# Fitting a nanobody to a bacterial ferredoxin

An aspartate on a loop of this bacterial ferredoxin offers a binder both a negative charge and a hydrogen-bond partner. Around it lie a proline, exposed backbone groups and several hydrophobic side chains.

Target sequence: MTYVVTDSCVKCKYTDCVEVCPVDCFHEGEMMVVIDPEKCIDCGVCEAECPVGAIKPEAEELIKWIELGQEFSKKWPQILHKKAPLPQADLYKDKTNKFEKYCISK

Starting nanobody: EVQLVESGGGVVQPGRSLRLSCAASGFSLSGNISHWVRQAPGKGLEWIGNIITPDNINYNPSLKSLVTISRDDSTNTLYLQMNSLRAEDTAIYYCARRPRREDGRYSKTYWGKGTLVTVSS

Predicted starting complex, target first:
């Protein structure tokens, strides 16, 4: 079982979640963070820390996000501490389908 | 030097209580996030809980009725009180600390070496 970062993080990247992870399982791209599902210990501490509710427990409908997290954790650098949100985070926090719209790959 | 040293483990009979200690040196537990995590033989890591401030303590829901986390800032020591111990609570118990951002020497979460608790009749 794992937690997963979903679409709500895209273009926001608040990173509050990073500060609480006991296993340092977060990795960062330019527009979002992801959880390494192989490192995650299913503690859930990070879920409450996300101001936009982007972090969710594993569920069948979220399998694509888990697979993306696994893939991107191998490519994206580890993030160990909270950083400032992206400049337009508050503008994008309520928007949907951002991952596909912005072609996230970096 | 940053150190976390767990103690208080040992063999205990089912139904008994046990208090584990985690002595910190080289940094102050106050102002940091401290976690308790355990690993049973042949299993993955299981998060027990954390303390962010004395008024902000969080627990794994499946363990909440059995454990209490506290911190004594005057001795810089983290505690885990475990009650009604069961054989399934046999594990190595670790404390872990999230370093503050300004502490550039220790950017990763720091873990103690653990203390073994064996619950056996």
């Amino acid at each position: 079982m794992t937690y997963v970062v979903t679409d709500s993080c895209v273009k926001c990247k608040y990173t509050d979640c990073v500060e609480v992870c006991p296993v340092d399982c977060f990795h960062e791209g330019e527009m979002m963070v992801v959880i390494d599902p192989e490192k995650c210990i299913d503690c859930g501490v990070c879920e409450a820390e996300c101001p936009v509710g982007a972090i969710k427990p594993e569920a069948e409908e979220l399998i694509k996000w888990i697979e993306l997290g696994q893939e991107f954790s191998k490519k994206w650098p580890q993030i160990l501490h909270k950083k400032a949100p992206l400049p337009q985070a508050d503008l994008y926090k309520d928007k949907t389908n951002k991952f596909e719209k912005y072609c996230i790959s970096k | 030097e940053v150190q976390l040293v767990e103690s208080g483990g040992g063999v205990v009979q089912p139904g008994r209580s046990l208090r584990l200690s985690c002595a910190a040196s080289g940094f102050s537990l106050s102002g940091n996030i401290s976690h308790w995590v355990r690993q049973a033989p042949g299993k993955g890591l299981e998060w027990i809980g954390n303390i962010i401030t004395p008024d902000n303590i969080n627990y794994n829901p499946s363990l909440k009725s059995l454990v209490t986390i506290s911190r004594d800032d005057s001795t810089n020591t983290l505690y885990l009180q475990m009650n009604s111990l069961r054989a399934e609570d046999t594990a190595i118990y670790y404390c872990a600390r999230r370093p503050r951002r300004e502490d550039g020497r220790y950017s990763k979460t720091y873990w103690g070496k653990g203390t073994l608790v064996t619950v056996s009749s």

All structures here are computer models, and every effect on binding is predicted from them, not measured. Numbering runs sequentially along each chain, without an antibody scheme. Each candidate makes replacements in the reference, the best nanobody so far, and they carry forward only if it ranks better.

## CDR3 and its neighbours on the target's loops

What does Lys108Glu do in the binder's CDR3 loop, where the lysine rests against target Leu80?

Prediction: The candidate ranks worse, and no reliable bound structure emerges. A new negative charge near target Asp24 may be repelled.

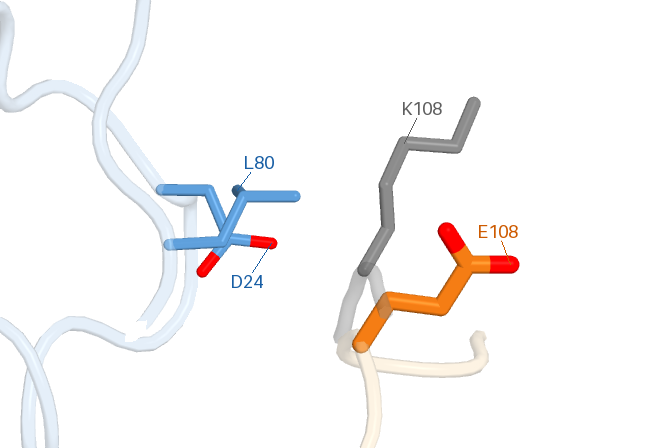
Lys108Glu beside target Asp24 and Leu80, with the old side chain in gray, the new one in orange and target residues in blue. Here and below, any dashes link polar atoms that lie close in one sampled model; the discussion ignores those that don't recur across predictions.

How does Arg101Ile + Thr109Asp fare? In CDR3, Arg101 lies against target His81, while Thr109 touches target Pro22 and hydrogen-bonds to Asp24 through both backbone and side chain.

Prediction: Predicted affinity falls, and the binder's placement is uncertain. Facing one aspartate with another is a plausible cause, though the arginine's loss may contribute.

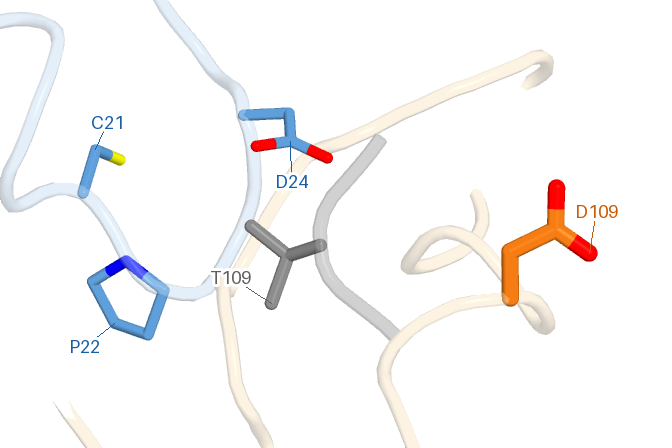
Thr109Asp, overlaid on the reference pose, with target Cys21, Pro22 and Asp24.

What follows from His35Arg + Ser107Asn? His35 of CDR1 sits against target Pro22, and the backbone of Ser107 in CDR3 hydrogen-bonds to target His81.

Prediction: The pair is predicted to weaken binding and gives no dependable pose. A long, charged arginine may fit the proline less well than a flat ring does, but neither replacement is tested alone.

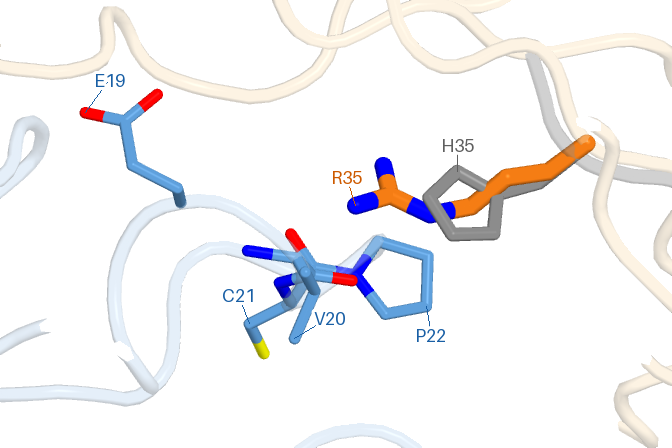
His35Arg, overlaid on the reference pose, with target Glu19, Val20, Cys21 and Pro22.

What about Pro99Asn + Arg101Asn in CDR3, where the proline grazes target His81 and the arginine leans on it?

Prediction: This candidate ranks worse, with its contacts unresolved. Removing proline could loosen the loop, and the shorter asparagine at 101 might not reach the histidine.

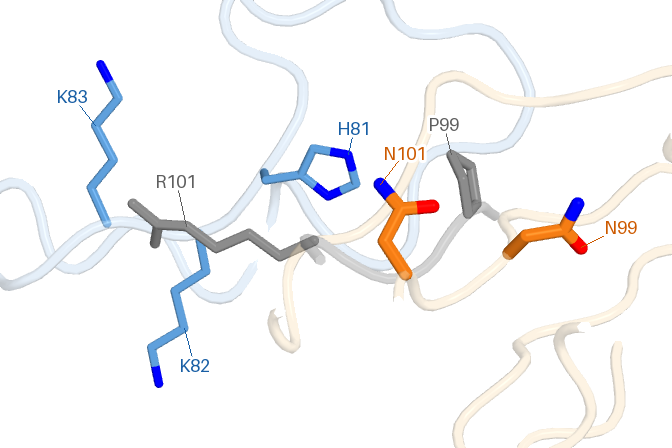
Pro99Asn + Arg101Asn, overlaid on the reference pose, with target His81, Lys82 and Lys83.

What does Thr109Leu do by itself, given the threonine's contact with target Pro22 and hydrogen bonds to Asp24?

Prediction: Predicted affinity falls, and the complex cannot be modelled with confidence. Leucine is bulkier and has no hydroxyl, so it probably leaves the target's carboxylate short of a polar partner.

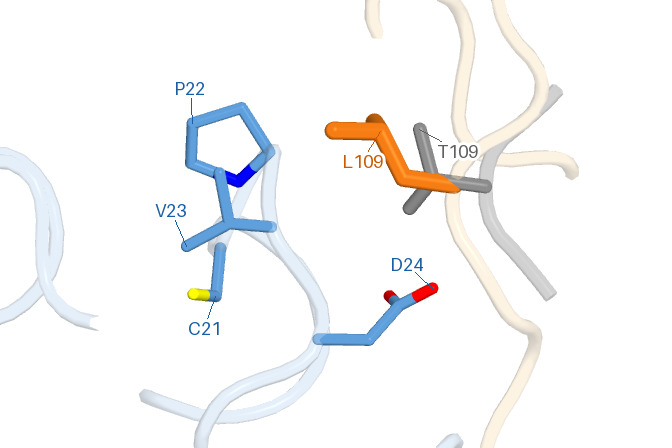
Thr109Leu, overlaid on the reference pose, with target Cys21, Pro22, Val23 and Asp24.

How does Pro99Ala + Lys108Glu compare, changing the residues that brush target His81 and rest on target Leu80?

Prediction: It ranks worse and has no trustworthy pose. Lys108Glu is unfavorable alone, so the result says little about the alanine.

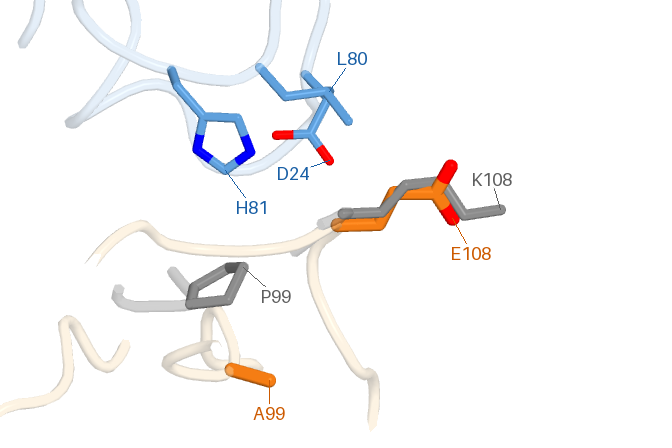
Pro99Ala + Lys108Glu with target Asp24, Leu80 and His81.

What comes of Arg100Lys + Ser107Ala? Arg100 in CDR3 only skims target His81, to which the binder's Ser107 backbone hydrogen-bonds.

Prediction: These replacements are predicted to weaken binding, and the new contacts are uncertain. Lysine keeps the charge and alanine keeps the backbone, so the old contacts do not explain the loss.

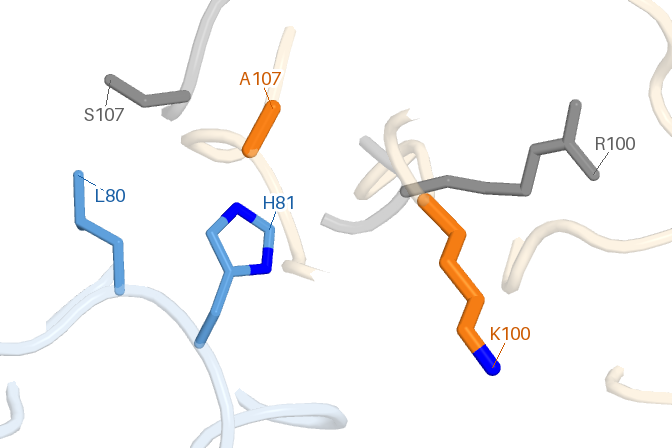
Arg100Lys + Ser107Ala, overlaid on the reference pose, with target Leu80 and His81.

## CDR2 and CDR1 at the edge of the site

What is the effect of Asn50Phe in CDR2, where the asparagine makes only glancing contact with target Val45?

Prediction: The candidate ranks worse, without a settled pose. Although valine is a hydrophobic partner, there may be too little room for a ring, since the binder's Trp47 already lies against it.

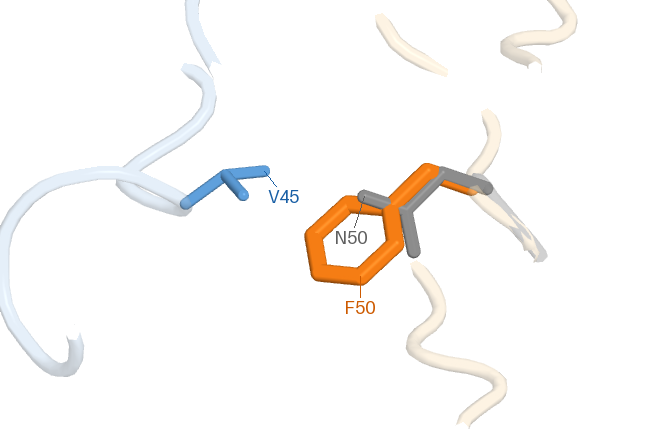
Asn50Phe, overlaid on the reference pose, with target Val45.

What happens with Gly31Asp in CDR1, where the glycine has no lasting contact with the target?

Prediction: Predicted affinity rises, and this candidate becomes the reference. Asp31 makes no steady contact either, but the binder's Glu102 and Ser107 now pack against target His81. The benefit seems indirect, and the contacts do not show how it arises.

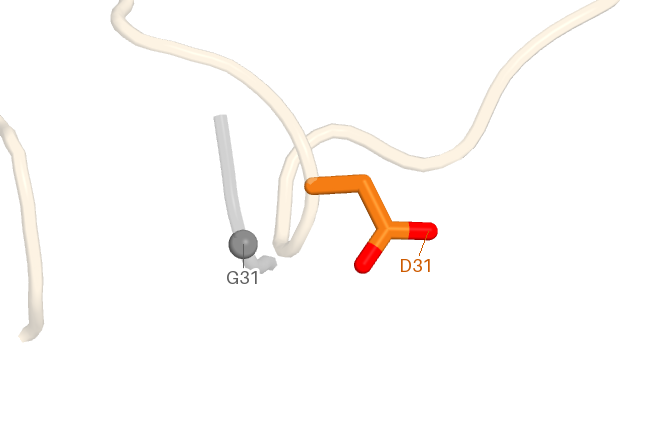
Gly31Asp, with no target residue close enough to be drawn.

## Around target Asp24, Leu80 and His81

Where does Glu102Asn + Lys108Val rank? In CDR3, the glutamate lies against target His81 and the lysine against target Leu80.

Prediction: It ranks worse, and its bound arrangement is unclear. Contact with the histidine may suffer, or branched valine may suit the loop poorly; the effects cannot be separated.

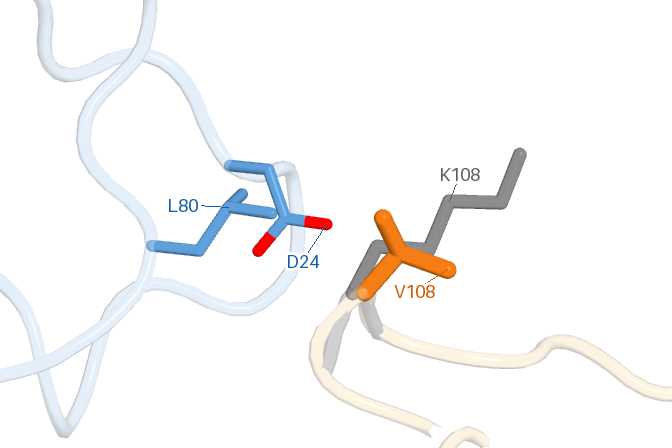
Lys108Val with target Asp24 and Leu80.

What does Pro99Tyr + Thr109Ile do? The binder's Pro99 now rests on target His81, and its Thr109 still touches target Pro22 and hydrogen-bonds to Asp24.

Prediction: Predicted affinity falls steeply, with no reliable pose. Isoleucine keeps threonine's branching but lacks its hydroxyl, and tyrosine could crowd or reshape the loop. Either or both may be responsible.

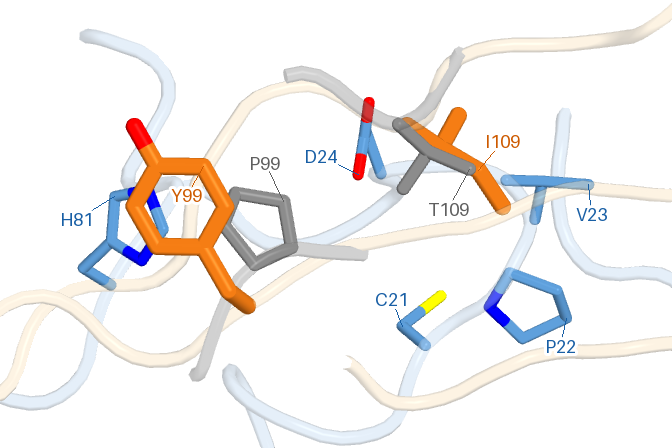
Pro99Tyr + Thr109Ile, overlaid on the reference pose, with target Cys21 through Asp24 and His81.

How does Glu102Asp + Thr109Asn fare, shortening the side chain on target His81 and exchanging the hydroxyl at target Asp24 for an amide?

Prediction: It ranks about the same, so the reference stays. Asp102 still touches the histidine. Asn109 keeps the hydrogen bonds to target Asp24 and adds others to the backbone of Cys21 and Pro22, while the binder's Arg98 trades a backbone partner, target Val18, for Cys21. A small hydrogen-bond donor appears acceptable at 109, though extra bonds bring this pair no net gain.

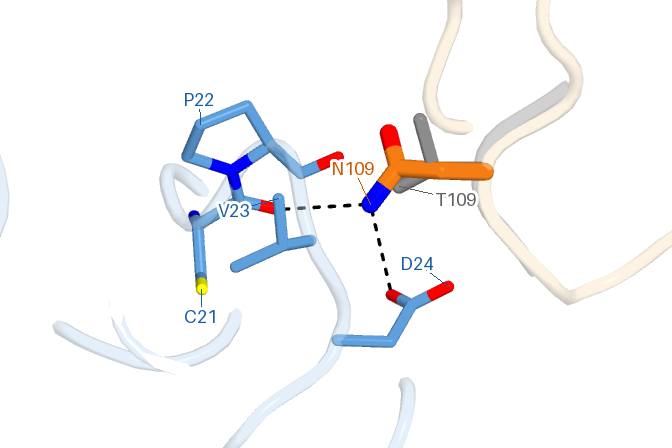
Thr109Asn with target Cys21, Pro22, Val23 and Asp24.

What follows from Arg98Lys + Tyr106Gly in CDR3? Arg98 forms a salt bridge with target Asp24, hydrogen-bonds to the target backbone at Val18, Glu19 and Leu80, and presses against Glu19, Val20 and Leu80. The binder's Tyr106 has no steady target contact.

Prediction: The candidate ranks far better and becomes the reference. Lys98 retains the salt bridge, the bond to target Leu80 and the packing against Glu19, while Gly106 finds no lasting partner. The binder's Ile33 gains contact with target Glu19, its Ser107 with target Leu80, and its Thr109 bonds to the backbone of target Cys21. A slimmer cation or the removal of a bulky ring may let the loop settle more closely, but neither can take sole credit.

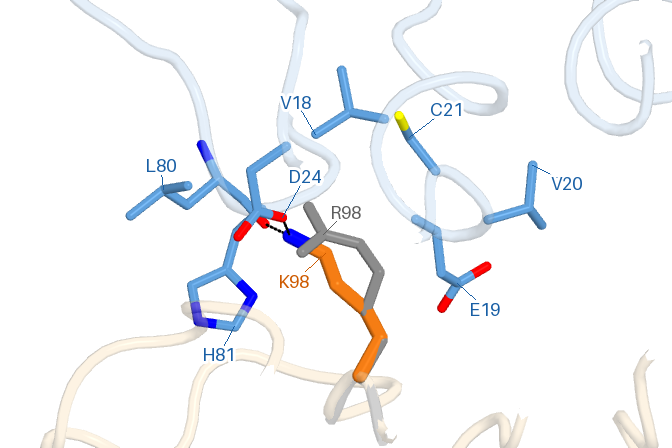
Arg98Lys with target Val18 through Cys21, Asp24, Leu80 and His81.

What about His35Trp + Thr109Lys? Both old residues touch target Pro22, and the threonine also hydrogen-bonds to target Asp24 and the Cys21 backbone.

Prediction: The pair is predicted to weaken binding greatly, and no convincing pose is found. Larger side chains converging on the same proline may overcrowd it.

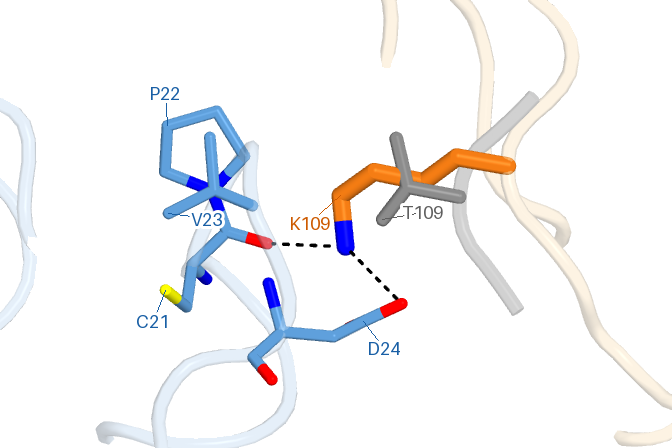
Thr109Lys with target Cys21, Pro22, Val23 and Asp24.

How does Arg100Leu + Ser107Thr compare? The arginine now grazes target Glu19, and the serine nestles against target Leu80 and His81.

Prediction: It ranks worse. Leu100 still hardly reaches the glutamate, Thr107 keeps only the histidine contact, and the binder's Ile33 loses its packing against target Glu19. Removing a positive charge near that glutamate, or adding a methyl in a close-fitting spot, could account for this.

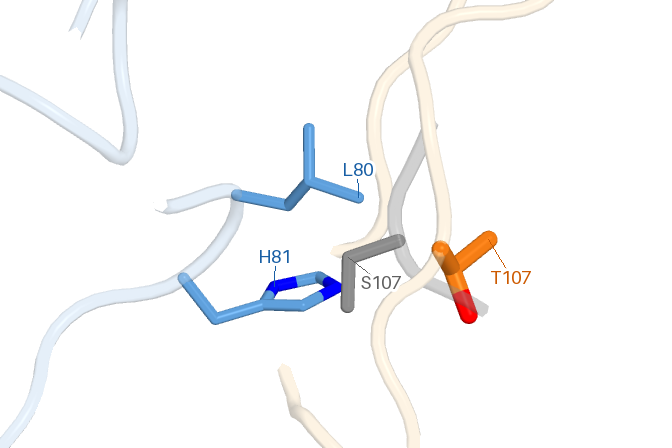
Ser107Thr with target Leu80 and His81.

What comes of Gly106Ala + Lys108Tyr, when the glycine has no steady contact and the lysine now just brushes target Asp24 and Leu80?

Prediction: Predicted affinity is essentially unchanged, and the reference stands. Tyr108 lies against target Leu80 and the binder's Pro99 against target His81, but Thr109 loses its bond to the target's Cys21 backbone. Gains and losses may cancel.

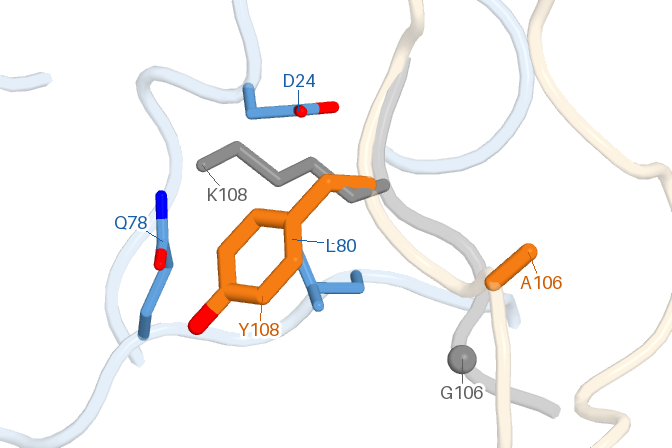
Gly106Ala + Lys108Tyr with target Asp24, Gln78 and Leu80.

What does Gly104Pro + Lys108Gly do? Gly104 in CDR3 has no regular target partner, and Lys108 only skims target Asp24 and Leu80.

Prediction: The pair is predicted to strengthen binding and is carried forward. Pro104 makes no steady contact, and Gly108 stays marginal. The binder's Lys98 gains hydrogen bonds to the target backbone at Val18 and Cys21, and its Ser107 backbone bonds to target His81. In exchange, binder Ile33, Ser107 and Thr109 give up contacts with target Val20, Leu80 and Cys21, respectively. Stiffening the loop at one point and freeing it at another may seat Lys98 better.

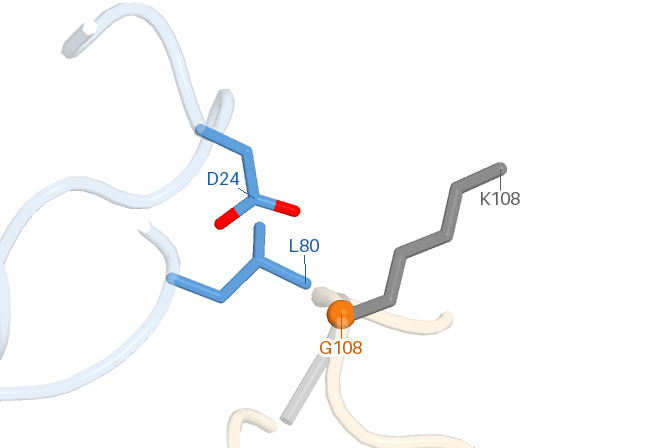
Lys108Gly with target Asp24 and Leu80.

## Along the target from Glu19 to Asp24

What is the effect of Ile33Leu in CDR1, where the isoleucine leans on target Glu19?

Prediction: The candidate ranks worse. Leu33 touches target Val20 instead. The side chains are equal in size and similarly hydrophobic, so the position of the branch probably matters.

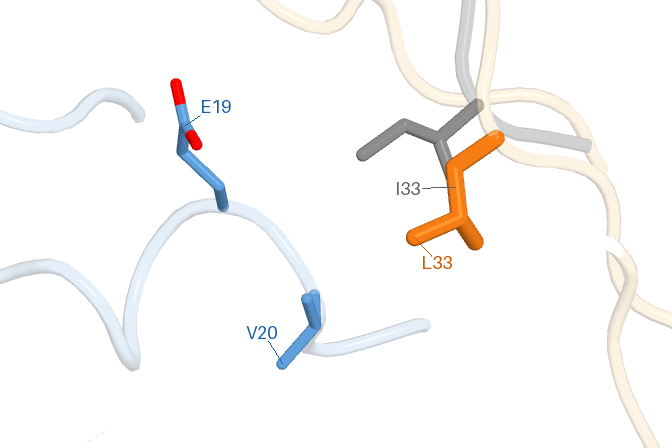
Ile33Leu with target Glu19 and Val20.

What does Thr109Lys do alone, replacing the threonine that touches target Pro22 and hydrogen-bonds to Asp24?

Prediction: Predicted affinity falls sharply. Lys109 lies against target Val23 and Asp24 and keeps its backbone hydrogen bond, but the side-chain bond and proline contact vanish, and no salt bridge replaces them. The binder's Lys98 loses its bond to target Cys21, while Ile33 gains contact with target Val20. Despite its complementary charge, lysine seems too long to engage the aspartate from here.

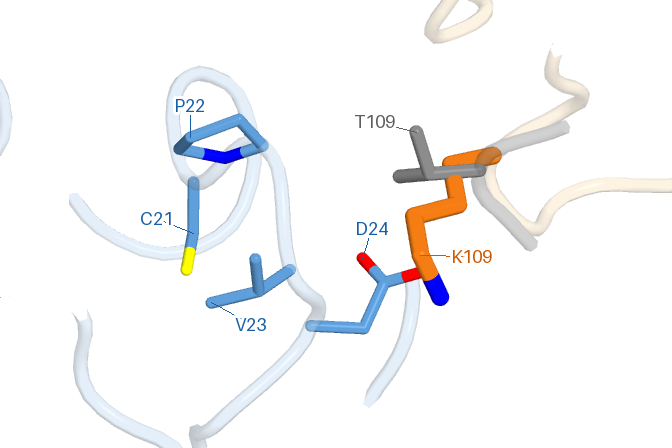
Thr109Lys with target Cys21, Pro22, Val23 and Asp24.

## The whole interface

The best design overall: EVQLVESGGGVVQPGRSLRLSCAASGFSLSDNISHWVRQAPGKGLEWIGNIITPDNINYNPSLKSLVTISRDDSTNTLYLQMNSLRAEDTAIYYCARKPRREDPRGSGTYWGKGTLVTVSS

It carries Gly31Asp + Arg98Lys + Gly104Pro + Tyr106Gly + Lys108Gly, ranks far better than the start, and has a confidently predicted interface.

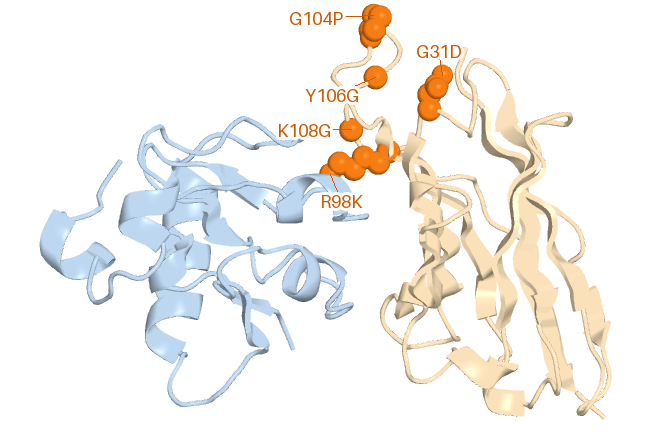
The final complex, with the target in pale blue, the binder in pale orange and side chains that differ from the start as orange spheres.

The predictions favor a binder organized around target Asp24. Binder position 98 supplies a positive charge, lysine in the best design, that pairs with the aspartate and hydrogen-bonds to the target backbone at Val18, Cys21 and Leu80. Position 109 suits a small, neutral hydrogen-bond donor: threonine, or apparently asparagine.

Around that center, the best model places binder Ile33 and Arg100 at target Glu19, the first packing and the second forming a salt bridge. Binder His35 rests on target Pro22, while binder Pro99, Glu102 and Ser107 surround target His81. From the framework, Leu45 meets target Ile41, Trp47 covers target Cys43 and Val45, and Trp111 bonds to the target's Pro22 backbone, though no candidate tests these positions. Apart from Lys98, the retained replacements have little or no target contact, which suggests that loop shape matters too.

The predictions disfavor leucine or lysine at binder position 109, glutamate at 108, phenylalanine at 50 and leucine at 33. Larger residues at 35, aspartate or isoleucine at 109, and the loss of Pro99 also look unfavorable, although that evidence comes only from paired replacements.